How can a small helical protein fit a surface where greasy side chains lie among charged and polar ones? This site on sporulation initiation phosphotransferase B, from Bacillaceae, poses that problem. The target's helices present L24 and I40 along with R36 and E43, while its strands set L120 among the acids E79, E81 and D135.

Target sequence: MTKKWDVVDLLRHSRHDWLNVIQLIKGNIALHRLERVDEIIDEIIQKAQNESKLSDLKIPALASELLTINWENHLYEIELEVIGDVQDLSAYEQSLQVWCKNFFSLLDDVCSNSCENQLLLTFYLVEDDLSVSFDFQGEIQNQAIIKDWIRANDKTGTNMTIKEFVVNSEEVLLTLALVK

The starting design is a minibinder of 93 residues: SKKKVQLGIDIVRFDIRSFSYKLRAKRLELRKLRAEAAAGDTENAARIAELAAEVAVGRPKLARMQELLAQAEASNDEDYQEDLIAQIEEILQ

Folding the sequences together gives this model.
Amino acid sequence: MTKKWDVVDLLRHSRHDWLNVIQLIKGNIALHRLERVDEIIDEIIQKAQNESKLSDLKIPALASELLTINWENHLYEIELEVIGDVQDLSAYEQSLQVWCKNFFSLLDDVCSNSCENQLLLTFYLVEDDLSVSFDFQGEIQNQAIIKDWIRANDKTGTNMTIKEFVVNSEEVLLTLALVK
Amino acid sequence: SKKKVQLGIDIVRFDIRSFSYKLRAKRLELRKLRAEAAAGDTENAARIAELAAEVAVGRPKLARMQELLAQAEASNDEDYQEDLIAQIEEILQ
């Protein structure tokens, strides 16, 4: 999570992603799948809205890392959700950056390349109930390492606490409560 | 052609990811409703049964499609890739 991006490289990756989306739409139109085209467009709009909300949370360093992580070489891909209203999360940025760095490094160590590994990161921002969840789905090579890691990292600082976790062979779910 | 086969792979890859996302939402809802039922709230028994059935059907479908996609992405044989794409499309129906 420490890669510094040249602006030309960022624009190149972004353009490649949009061209892929356009090609998917054109392909489905050519196959006469117009209902599927509507669904794809809605999914893309929702993704763009989530990224826009993330960008407005006053956590620019973390947002930059999350918005570009899929352009790095990982065995998983990340998706982002922001549920609720945009709020100022600047007080939590450094704690979240440390948590994400450590959690993403853990995933790099334990996930398998035998299937599609997907991480859903959800910012739940409903009034005073602020949390961030990490829902990884894929193949996990060693559950014990993850459980030990959670035990060792159950103190994340004074402004975040682990609210819940679930670990099994196909899933890691972790929820951080953001403490005022 | 290579271009047409790659487009087909890109289409099924996106469709598999959409399927996976929808299946995850169902599984998370199912987990939540089962926790409520264990705590004594039995109002959602029919929804639990519906979600459990959908998840049970969807999980092996997702696993199979992901396996077929990995095989298609690892191959340079266009006829084989087209066959794998067709199998994925059949599962998605």

All structures and binding changes here are computational predictions, not laboratory measurements. Each mutant is made from the best design so far and compared with it.

Q: What do I11V, D15E and K22I do on the binder's first helix?

A: The mutant scores below the starting design and is dropped. Binder I11 originally rests against target L24 and G27, and binder D15 forms a salt bridge with target R36. The mutant docks differently, with its V11 against target Y124 and its E15 and I22 only grazing the surface. No single mutation can be blamed.

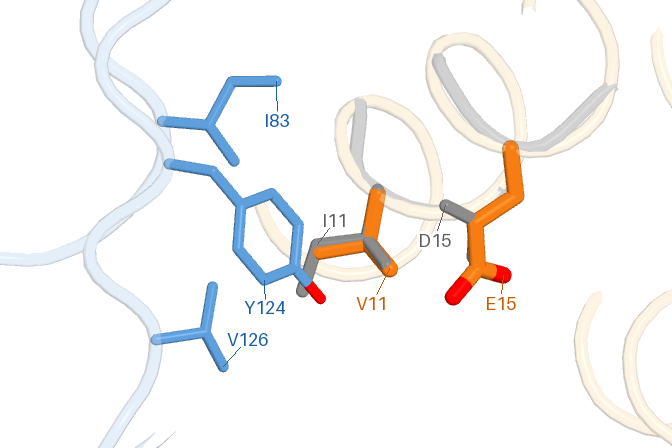
I11V and D15E near target I83, Y124 and V126, with the old binder laid onto the new pose, old side chains gray, new ones orange and target residues blue. Dashes in these pictures mark polar contacts in a single prediction; only those that persist from model to model count as bonds in the text.

Q: How does I11V fare with Q66E on the second helix?

A: Far below the start, which is kept. Binder Q66 had only brushed target C115 and E116. The mutant has no reliable predicted placement, so contacts cannot explain the fall.

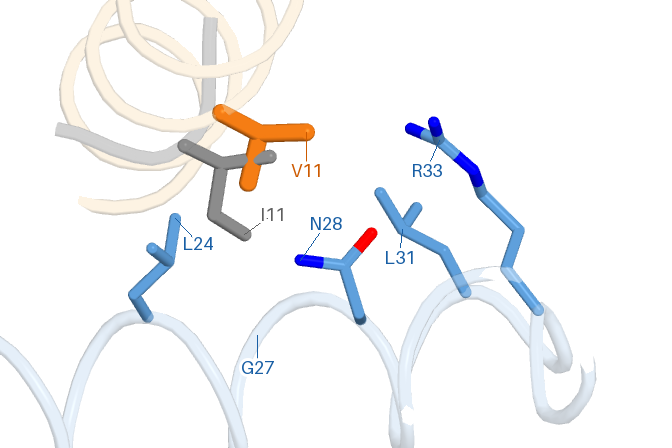
I11V beside target L24, G27 and N28.

Q: What follows from S18Y and R24V on the first helix?

A: This pair scores far below the start, and its position is uncertain. Binder S18 had hydrogen-bonded to target R36 and E43, while binder R24 engaged target Q118, L120, D135 and Q137. Valine lacks arginine's reach and charge, and tyrosine may crowd serine's space, so either could be responsible.

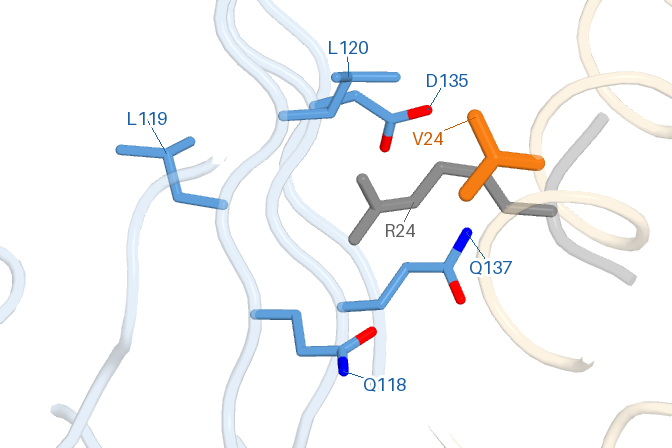
R24V with target Q118, L120, D135 and Q137.

Q: What about I11S, F14Y and K22R?

A: The mutant scores below the start and is set aside. Binder S11 trades nonpolar packing for hydrogen bonds to target N28 and R33. Target E43 gains a hydrogen bond from binder Y14 and a salt bridge from R22, but binder R24 loses target L120 and D135. The new polar contacts apparently do not repay the losses.

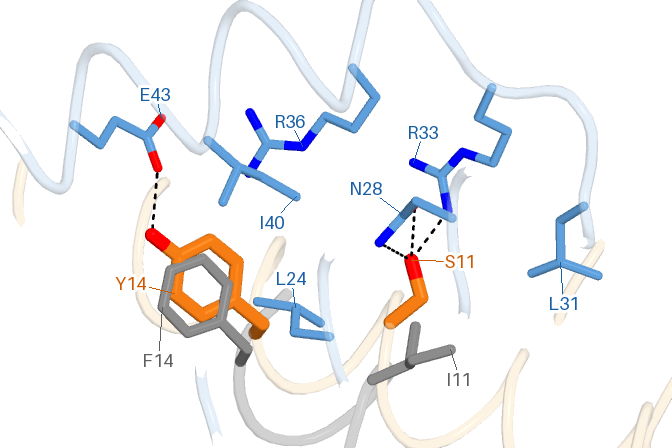
F14Y and I11S among target L24, N28, R33, I40 and E43.

Q: Where do D15N, R31P and Q66K leave the design?

A: About level with the start, which stays. The salt bridges from binder D15 to target R36 and from binder R31 to target E171 vanish, and none of the new residues holds a lasting contact. The binder sits differently, and the contacts do not explain the tie.

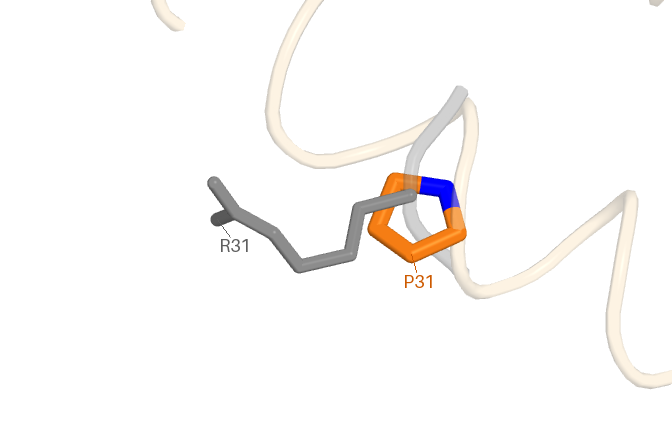
R31P, with the old binder laid onto the new pose and no target residue near enough to draw.

Q: What happens when I11S is paired with Q66K?

A: The result scores far below the start and cannot be placed reliably. Serine removes the hydrocarbon that lay against target L24 and G27, a plausible cost that is not isolated here.

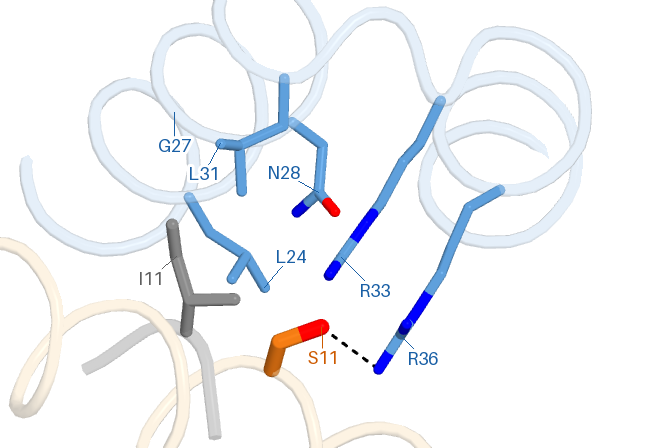
I11S near target L24, G27, N28 and R33.

Q: How do D15L and R27E compare?

A: They score below the start. Binder L15 leans on target E39 instead of pairing with R36, and the pose shifts. Binder R27 had touched target Q137 and paired with E171, whereas E27 keeps no stable contact, perhaps because the nearby acids repel it.

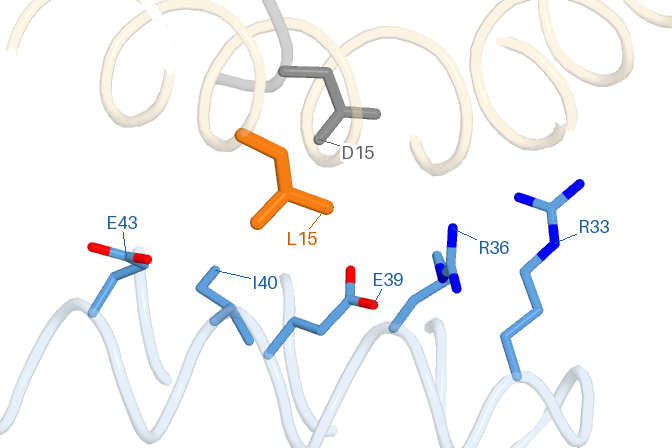
D15L with target R33, R36 and E39.

Q: What is the effect of I11T, Y21K and R27N?

A: This mutant scores below the start and is discarded. Binder T11 hydrogen-bonds to target N28, and binder N27 offers target E171 a hydrogen bond in place of a salt bridge. Binder Y21 had contacted target E81 and L120, but K21 turns to target E43. Lost packing may outweigh these polar links.

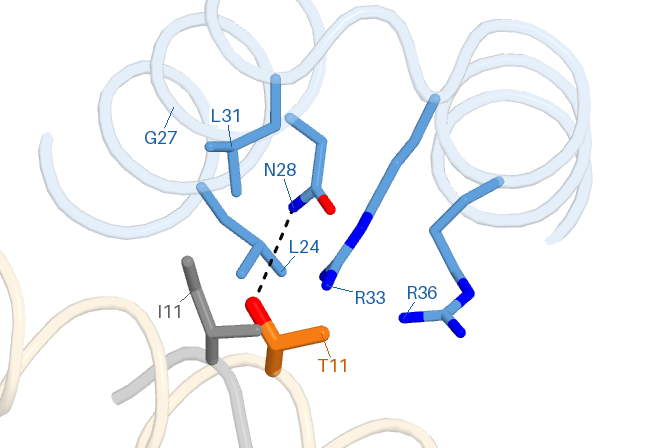
I11T beside target L24, G27 and N28.

Q: What comes of Y21W on the first helix and E73R on the second?

A: The mutant scores far above the start and becomes the best design so far. Binder W21 spreads its larger ring over target E79, E81 and L120 and hydrogen-bonds to E79. Binder E73 had sat near another acid, target E116, with which R73 now forms a salt bridge. Broader packing and relieved repulsion could both contribute.

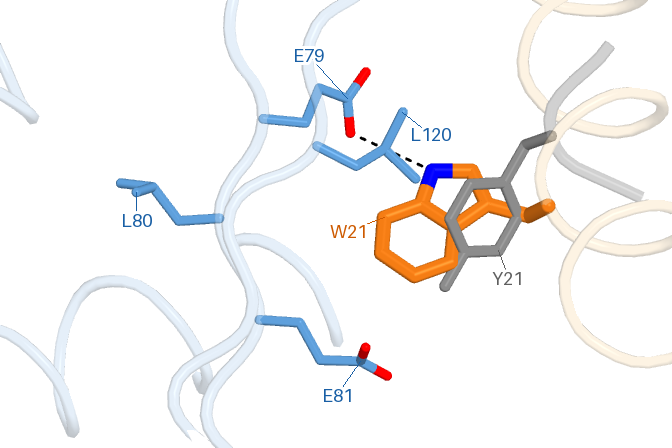
Y21W with target E79, L80, E81 and L120.

Q: With W21 and R73 carried forward, what do I11K, R24M and A70V do?

A: They score far below the best design so far. Binder K11 brings a positive charge near target R33. Binder M24 still lies against target L120 but cannot make arginine's current bonds to target E81 and T122. Binder V70 only skims target S114, where alanine had fitted against C115. The charge changes are plausible culprits.

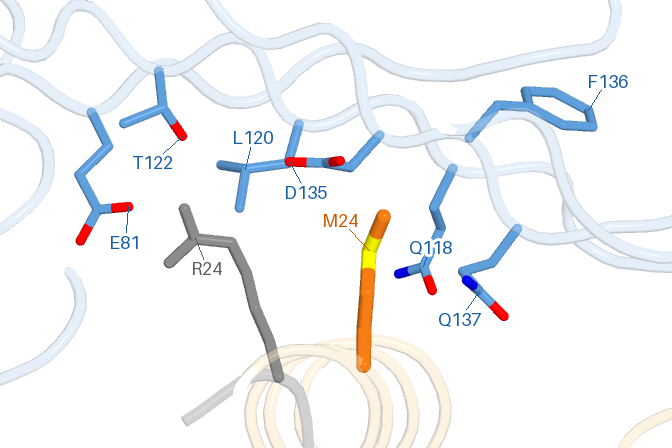
R24M among target E81, L120, T122 and D135.

Q: How does the first helix take L7Y, F14D and S18D?

A: The mutant scores below the best design so far. Binder position 7 moves from target G27 to Q23. Both aspartates pair with target R36, but D14 gives up phenylalanine's packing against target I40, E43 and I44, and D18 approaches the target acids E39 and E43. Those costs probably exceed the gain.

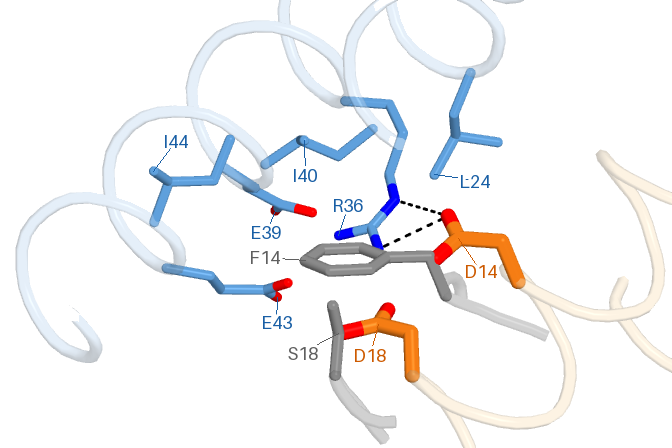
F14D and S18D with target L24, R36, E39, I40 and E43.

Q: What about F14H, S18R and W21Y?

A: This combination scores below the best design so far. Binder H14 retains target L24 and I40. Binder R18 pairs with target E39 and E43 but sits close to the positive R36. Binder Y21 merely grazes target E79, suggesting that tryptophan's wider coverage is missed.

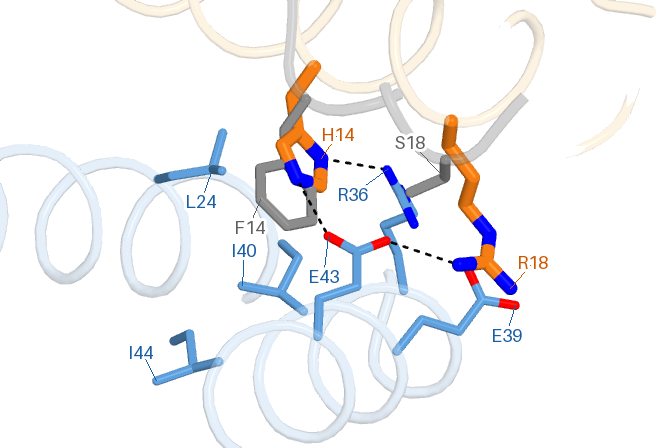
F14H and S18R near target L24, R36, E39, I40 and E43.

Q: Where do R17Y, R27N and Q66L land?

A: Below the best design so far. Binder position 17 loses salt bridges to target E43 and E79, and position 27 loses those to target D135 and E171. Binder L66 preserves the backbone-to-backbone hydrogen bond with target E116, so the missing charges seem the likelier cause.

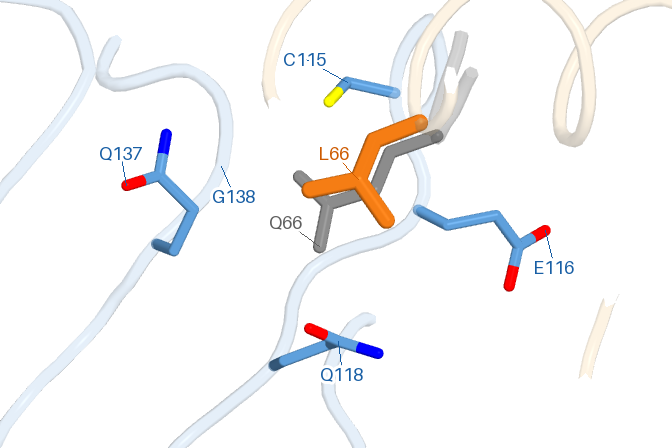
Q66L beside target C115, E116 and Q118.

Q: What results from D10G, R13Y and R17L?

A: The mutant scores below the best design so far and is dropped. Binder Y13 replaces a salt bridge to target E77 with a hydrogen bond, and binder L17 touches target E79 without pairing charges. Binder position 10 hardly meets the target either way, though glycine may loosen the helix.

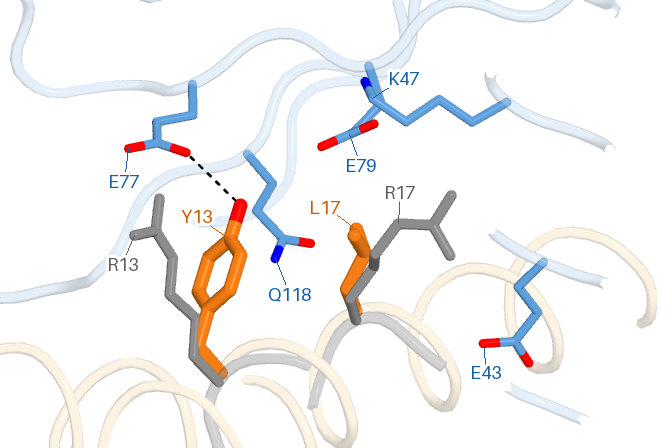
R17L and R13Y with target E43, E77 and E79.

Q: How do I16T, S20A and A63K fare?

A: They score above the best design so far and are kept. Binder A63, on the second helix, had no lasting contact, but K63 lies along target C115 and G138 and pairs with E139. Binder A20 gives up a hydrogen bond to target Q118, and position 16 stays off the interface. The lysine is the likeliest contributor, though it is not tested alone.

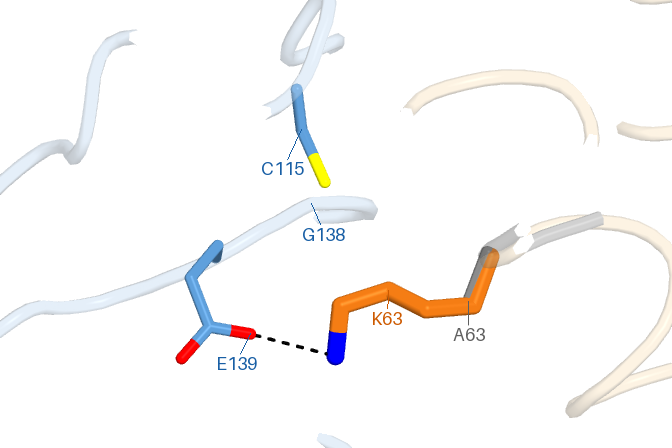
A63K with target C115, G138 and E139.

The overall best design carries I16T, S20A, Y21W, A63K and E73R and scores far above the start: SKKKVQLGIDIVRFDTRSFAWKLRAKRLELRKLRAEAAAGDTENAARIAELAAEVAVGRPKLKRMQELLAQARASNDEDYQEDLIAQIEEILQ

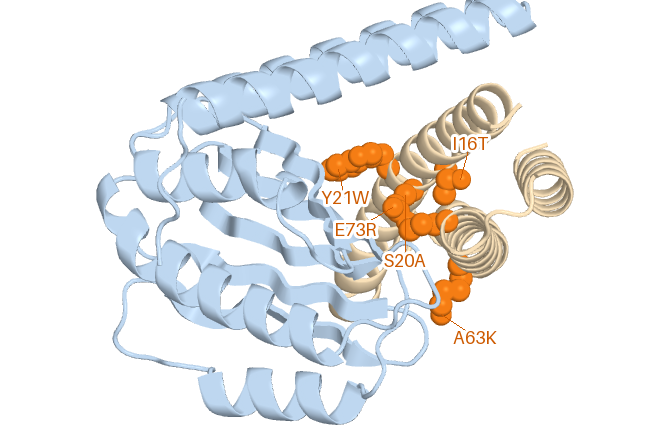
The final complex, with the target pale blue, the binder pale orange and side chains that differ from the start as orange spheres.

The predictions favor nonpolar anchors on the binder's first helix: L7 and I11 against target G27, F14 over target L24 and I40, and a broad ring, W21, across target E79, L80, E81 and L120. Between them, binder D15 pairs with target R33 and R36, and the small, polar S18 links target R36 and E43.

They also favor long, positive side chains facing the target's acids. Binder R17 meets target E43 and E79, while binder R24, R27, R31 and R59 cover target D135, E164 and E171. Binder K63 reaches target E139, and binder R13 and R73 pair with target E116. Because every mutant combines changes, the cautions are inferences: avoid shrinking the anchors or making them polar, stripping the interface arginines, or placing like charges together.